A binder to SdhE, an FAD assembly factor from Hydrogenovibrio, has to handle two kinds of chemistry at once. The site is largely helical, and it sets leucine, methionine and aromatic side chains among glutamates and arginines. Covering the greasy groups releases water, but burying a charge without a partner is costly. Here a nanobody is changed step by step, and each variant is compared with the working design, the best one so far. All structures and changes in binding are estimated by computer, and none is measured.

The target sequence is: MYQLLTPTWQILTEELQRKALANACRRGNAETEVLLKPYVSQLKNEDERILFARLLEQEDQALFEWMMDEMQAPDEFRELIRNIRRHYLQVEGSF

The starting nanobody, numbered sequentially along its chain rather than by an antibody scheme, is: DVQLQASGGGSVQAGGSLRLSCVASQNITSVISVGWYRQVPGSQRERVALIFVGGIRYAGSVEGRFTISRDNAKNSIYLQMNNLKPEDSAVYYCRASLEDSYWGQGTQVTVSS

The predicted pose of the binder on its target:
Amino acid sequence: MYQLLTPTWQILTEELQRKALANACRRGNAETEVLLKPYVSQLKNEDERILFARLLEQEDQALFEWMMDEMQAPDEFRELIRNIRRHYLQVEGSF
Amino acid sequence: DVQLQASGGGSVQAGGSLRLSCVASQNITSVISVGWYRQVPGSQRERVALIFVGGIRYAGSVEGRFTISRDNAKNSIYLQMNNLKPEDSAVYYCRASLEDSYWGQGTQVTVSS
Repeated sequence: MYQLLTPTWQILTEELQRKALANACRRGNAETEVLLKPYVSQLKNEDERILFARLLEQEDQALFEWMMDEMQAPDEFRELIRNIRRHYLQVEGSF
Repeated sequence: DVQLQASGGGSVQAGGSLRLSCVASQNITSVISVGWYRQVPGSQRERVALIFVGGIRYAGSVEGRFTISRDNAKNSIYLQMNNLKPEDSAVYYCRASLEDSYWGQGTQVTVSS
């Protein structure tokens, strides 16, 4: 189980929270990291960082499926996934 | 909005081949993924083939028989289906995932014994 939102999270600075999130984007496949990691810089407040952390705590296969098909994701994550996709398309482009 | 137009479905005998095409109303070079899905009435839509940043992925039941490809100059996605089986009968939908996901209207594939 991938855990980010432990009691330690609450005492981390914003900078350390961002580093923890960036590191957690490294998964069993590099493709998920490529989509997720660029978005860390777009998280403007702690509520957004917490939601992103909750997304990253999901199992790798589920996260991959949701990144490929946002309609399969729980409702709480769908807008976040669209935002991640928008950012990727704006800065990384095609493959 | 991206509109996708699927075509190429039809009826074939088992062991036959079909080639599905999907034309997008705008450029789809910059995407999260493009893919083909299929659905039999009463079942969930199943992913058949996917092109994404990590390469190409197929459902286990079609690997070795189906080939997904795309032609960015024509804004098109293809599915070459060889050695078709009755269990491949379904409505096939193309999909392009950008910020949002867009679906084609579907094309029926029917494989007879």

At the outset, the binder's I32 in CDR1 lies against target L35, R85, Y88 and L89. Its F52 in CDR2 meets target E31, F64 and M68, while CDR3 makes mostly polar contacts.

S30R, in CDR1, leaves predicted binding about unchanged. The serine only grazes target L89, G93 and S94, whereas arginine hydrogen-bonds to the backbone of L89 and E92. However, the binder's S97 and S101 lose hydrogen bonds to target M68 and R85, which may cancel the gain.

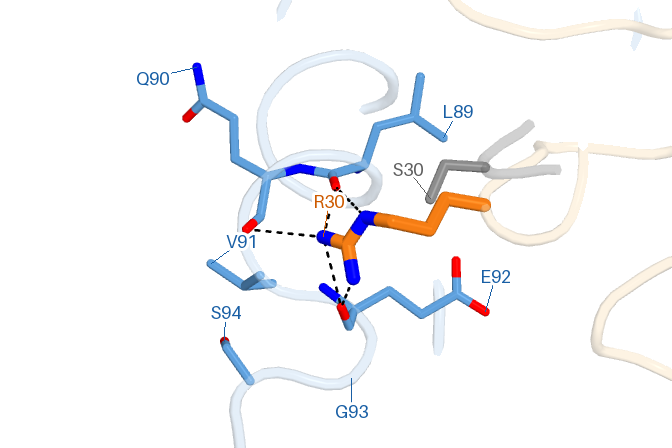
S30R is shown near target L89, E92, G93 and S94, with the old side chain gray, the new one orange and target residues blue. These views use one predicted model apiece and draw its polar contacts as dashes; only those that persist from model to model count as bonds in the text.

T29I+F52Y is predicted to impair binding. Before the change, T29 in CDR1 brushes target S94 and F52 rests on target E31, F64 and M68. Afterward, the model cannot place the binder reliably. The tyrosine hydroxyl may be hard to bury, though either substitution could be responsible.

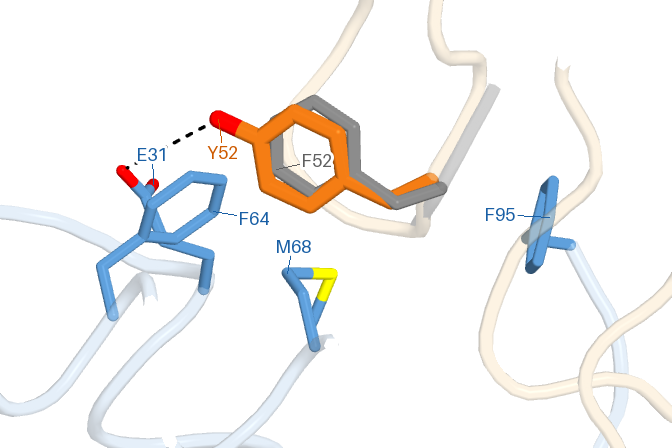
F52Y is shown with target E31, F64 and M68.

G55F+R57K, both in CDR2, is predicted to bind more tightly. Glycine has no lasting contact, while phenylalanine covers target A30, E31 and V34. Lysine keeps the arginine's contact with target F64 and adds a salt bridge to E31. The binder's F52 also gains target L35 and M67, and its S30 bonds to the L89 backbone, although its R95 loses salt bridges to target D69 and E70. Extra burial and the new charge pair could both contribute, and this becomes the working design.

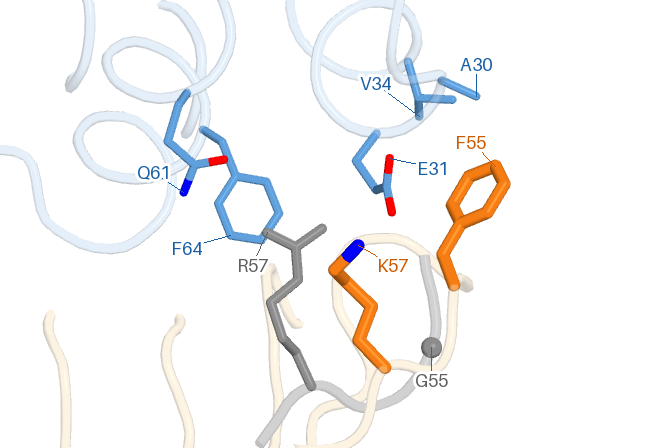
G55F and R57K are shown with target A30, E31, V34 and F64.

With F55Y+L98T, predicted binding holds level, so the working design stays. Tyrosine still lies on target A30 and E31 but no longer on V34. In CDR3, position 98 bonds to target R85 through its backbone, which threonine can do as well as leucine.

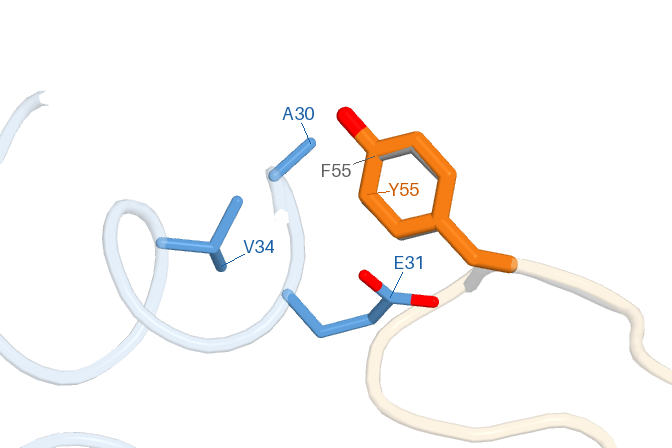
F55Y is shown with target A30, E31 and V34.

T29V makes no appreciable difference to predicted binding and is not kept. Threonine now rests against target F95, and the similarly shaped valine only skims G93, S94 and F95. This contact seems to be worth little.

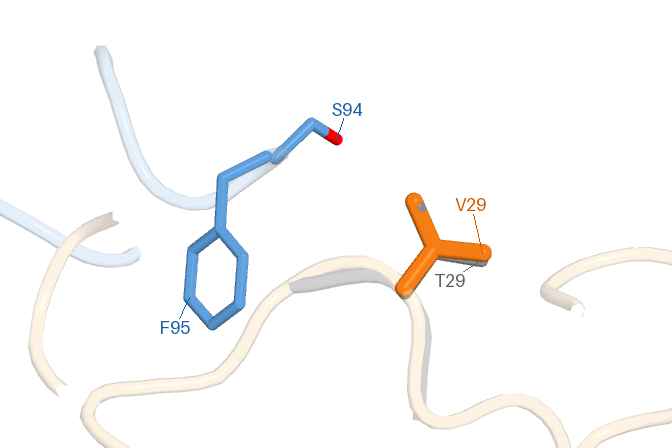
T29V is shown with target S94 and F95.

F52L is predicted to impair binding severely. In the working design, the phenylalanine ring fits among target E31, L35, F64, M67 and M68, and with leucine no dependable complex emerges. Leucine is also hydrophobic, so the ring's size and flat shape probably matter.

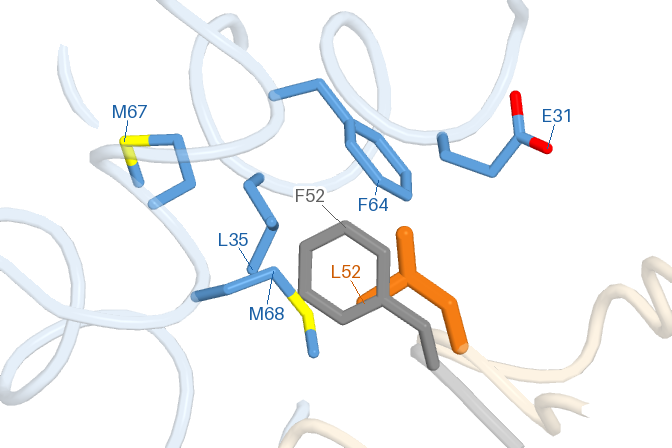
F52L is shown with target E31, L35, F64, M67 and M68.

Next door, V53P is predicted to bind far more weakly. Valine nestles against target E31, V34, L35 and Y88, while the proline variant has no trustworthy placement. Proline removes a backbone NH and restricts the chain, which could distort CDR2 as well as spoil the fit.

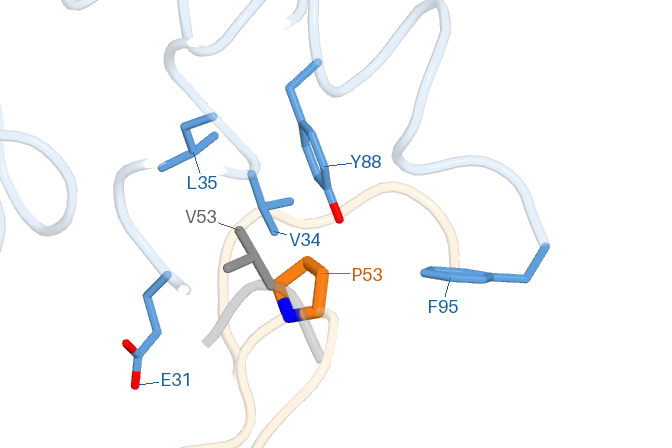
V53P, laid onto the earlier design's pose, is shown with target E31, V34, L35 and Y88.

T29S is neutral in the prediction, and the working design is unchanged. Serine gives up the threonine's contact with target F95 at no evident cost, again suggesting a peripheral position.

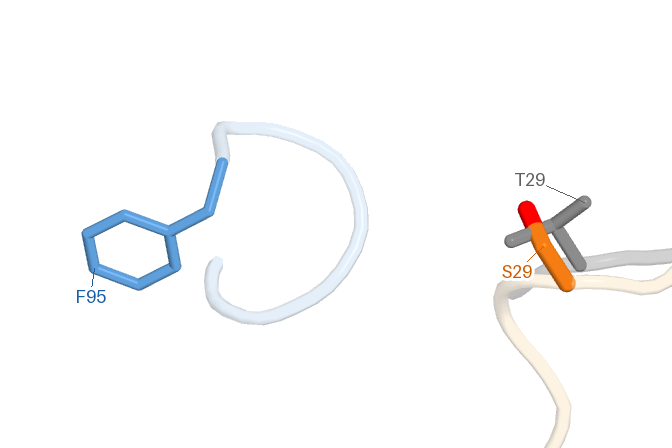
T29S is shown with target F95.

For F52K+E99W, the model predicts much weaker binding and finds no reliable arrangement. The pair removes both the ring lying against target L35, F64, M67 and M68 and the salt bridge from E99 in CDR3 to target R86. A lysine charge in such greasy surroundings is a likely cause, but the two effects are not separated.

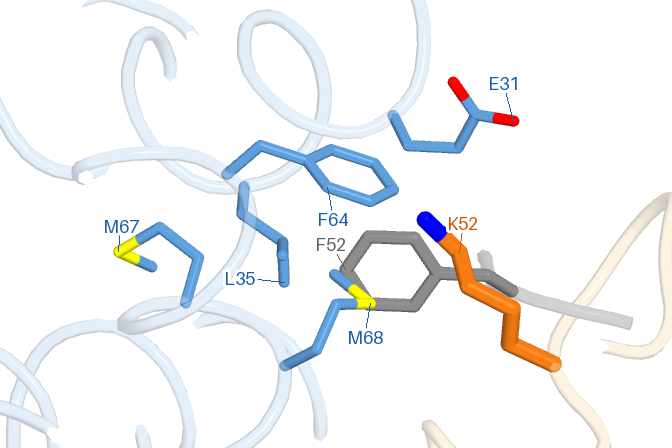
F52K is shown with target E31, L35, F64, M67 and M68.

I32M+L50W is predicted to impair binding greatly. Methionine keeps the isoleucine's contacts with target R85, Y88 and L89 and adds L35. In CDR2, however, leucine's contact with target M68 gives way to a tryptophan that hardly reaches F64. The binder also loses hydrogen bonds from S30 and S97, and the contact between its K57 and target F64. The bulky indole may be disturbing the fit, though methionine could share the blame.

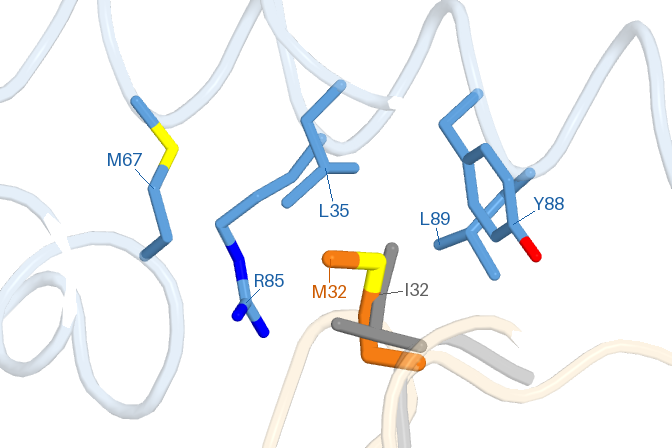
I32M is shown with target L35, R85, Y88 and L89.

F55W is predicted to bind more weakly. Tryptophan covers the same target residues as phenylalanine, A30, E31 and V34, but the binder's V53 loses its contact with V34. The larger ring seems to crowd a neighbor without reaching anything new.

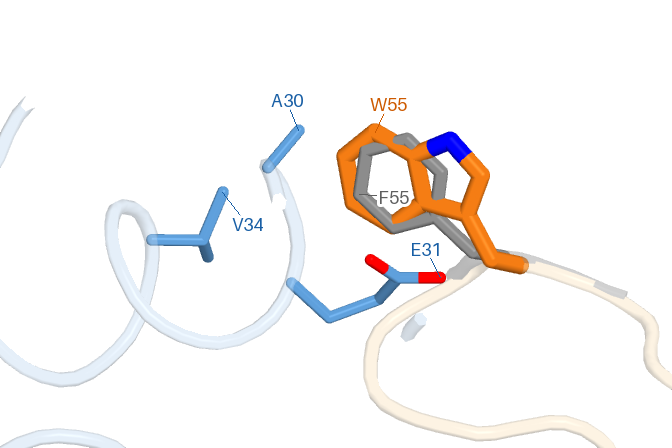
F55W is shown with target A30, E31 and V34.

F52R brings a steep fall in predicted binding. The ring's contacts with target E31, L35, F64, M67 and M68 give way to an uncertain placement. Arginine could in principle pair with E31, but this mostly nonpolar pocket appears to need a nonpolar occupant.

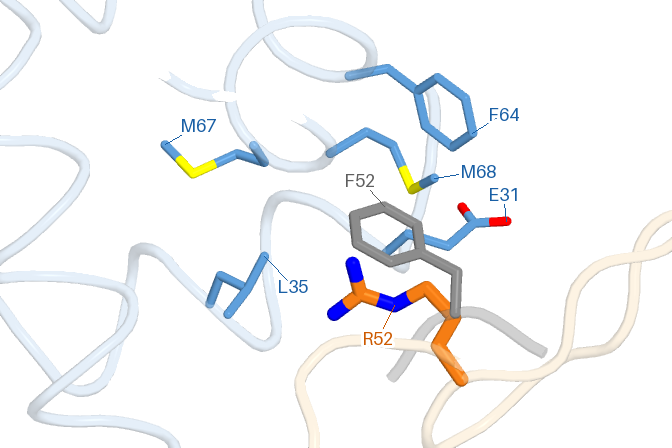
F52R, laid onto the earlier design's pose, is shown with target E31, L35, F64, M67 and M68.

V31A+I32G, in CDR1, is predicted to bind much more weakly, and the model settles on no convincing complex. V31 touches the target only lightly, whereas I32 presses against target R85, Y88 and L89. Stripping away the isoleucine is the likelier cause, although the pair cannot prove it.

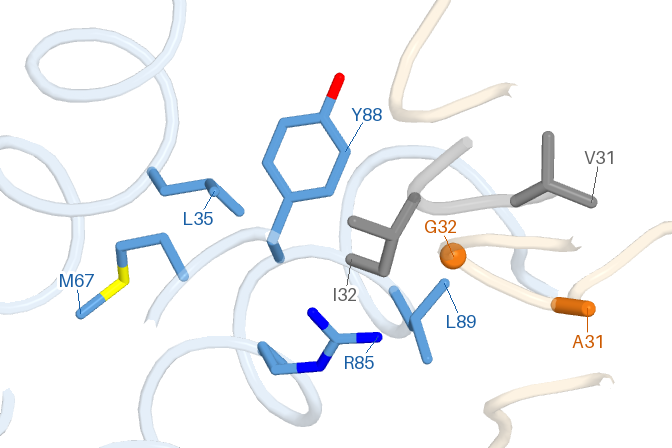
V31A and I32G are shown with target L35, R85, Y88 and L89.

D100A, in CDR3, has no real effect on predicted binding and is set aside. Neither side chain holds a contact with the target, so the salt bridge to target R82 seen in the starting design is no longer there to lose.

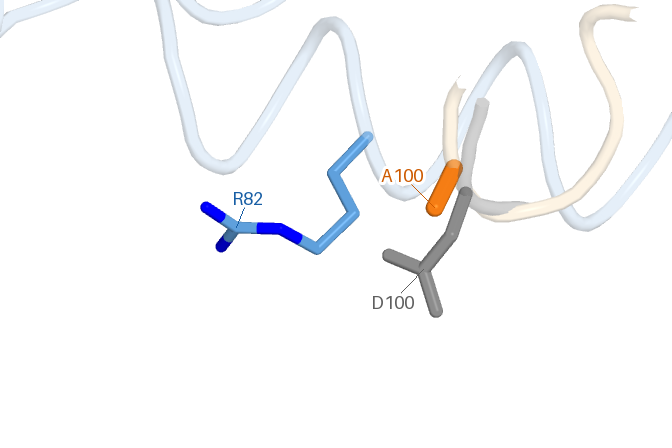
D100A is shown with target R82.

S30R, tried again now that F55 and K57 are present, is predicted to improve binding. Arginine keeps the serine's hydrogen bond to the backbone of target L89 and also lies against G93. This time no bonds are lost elsewhere, which may explain why a previously neutral substitution helps. It joins the working design.

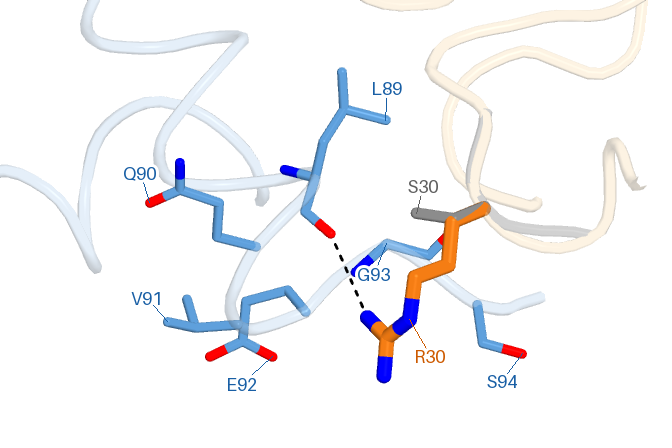
S30R is shown with target L89 and G93.

S33G+F55Y is predicted to bind more tightly. In CDR1, serine brushes target M68 and F95, and glycine only M68. Tyrosine again keeps target A30 and E31 while releasing V34. Elsewhere, the binder's R47 and L50 settle onto target F64, and its R95 onto M68, while K57 leaves F64 and E99 loses its salt bridge to target R86. Glycine may let the surfaces reseat, but neither substitution is tested alone. Both are carried forward.

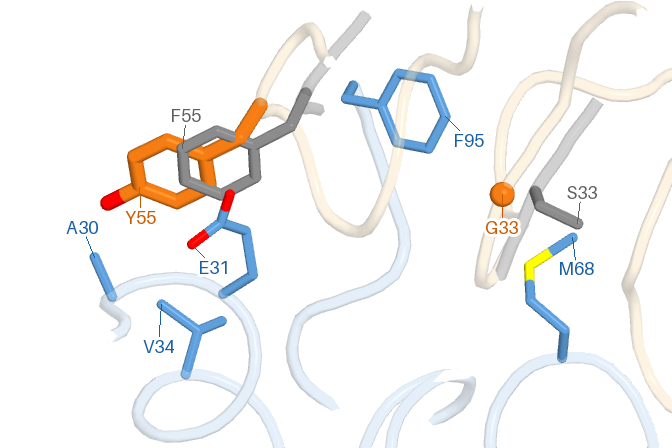
S33G and F55Y are shown with target A30, E31, V34, M68 and F95.

S101D, in CDR3, is predicted to impair binding. Serine sits against target D69, so aspartate puts two negative charges close together. The binder's R47, L50 and R95 lose the packing they have just gained, although K57 returns to target F64 and R95 bonds to the M68 backbone. Repulsion plausibly drives this shift.

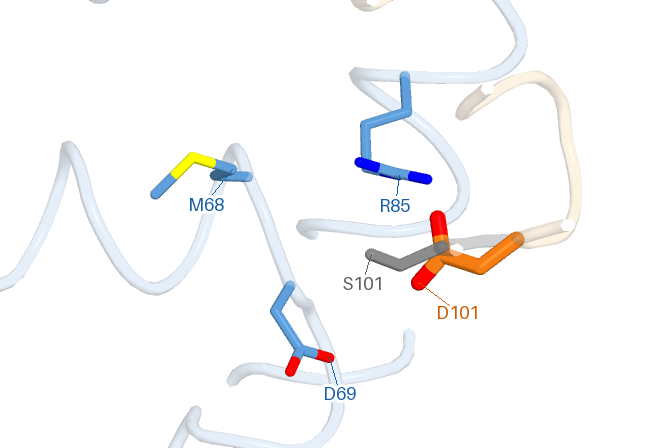
S101D is shown with target M68, D69 and R85.

With V53Y, the binder is predicted to bind far more weakly and cannot be positioned with confidence. The space that valine fills among target E31, V34, L35 and Y88 is probably too small for tyrosine. Together with the proline result, this suggests a need for valine's particular compact shape.

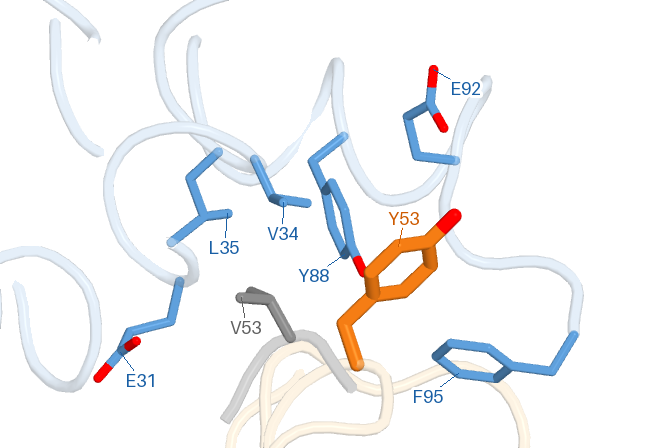
V53Y is shown with target E31, V34, L35 and Y88.

D100G leaves predicted binding essentially where it is and is not adopted. Aspartate and glycine both make only glancing contact with target R85, so, as with alanine, there is little to gain or lose.

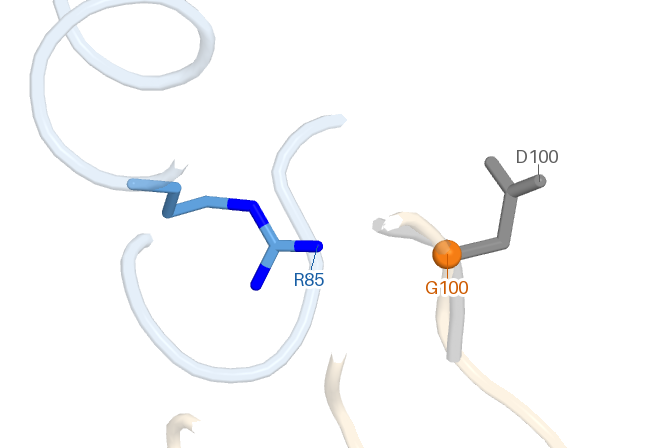
D100G is shown with target R85.

The best design overall carries S30R+S33G+G55Y+R57K. It is predicted to bind far more tightly than the start, and its interface is modelled with confidence.

Its sequence is: DVQLQASGGGSVQAGGSLRLSCVASQNITRVIGVGWYRQVPGSQRERVALIFVGYIKYAGSVEGRFTISRDNAKNSIYLQMNNLKPEDSAVYYCRASLEDSYWGQGTQVTVSS

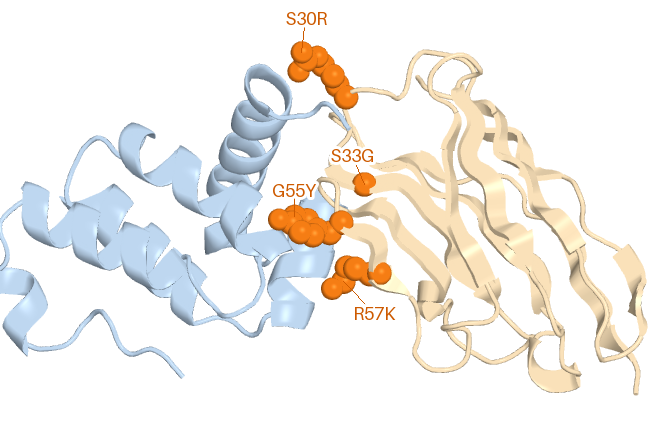
The whole final complex is shown with the target pale blue, the binder pale orange and the side chains that differ from the start as orange spheres.

For this target, the predictions favor a closely fitted hydrophobic core. The binder's F52 supplies a plain aromatic ring against target L35, F64, M67 and M68, and its V53 supplies a small branched side chain between target V34, L35 and Y88. Its I32 covers target Y88 and L89 and its L50 meets target F64. Both are best left aliphatic, though the evidence comes from paired substitutions.

Around that core, the predictions favor phenylalanine or tyrosine at binder position 55 over target A30 and E31, together with lysine at 57 to pair with E31. In that setting, arginine at 30 helps beside target G93, and glycine at 33 is favored in company with Y55. Binder positions 29 and 100 tolerate small replacements without benefit. The changes to avoid are leucine or a positive charge at 52, proline or tyrosine at 53, tryptophan at 55 and probably at 50, shrinking 31 and 32 together, and a negative charge at 101 beside target D69.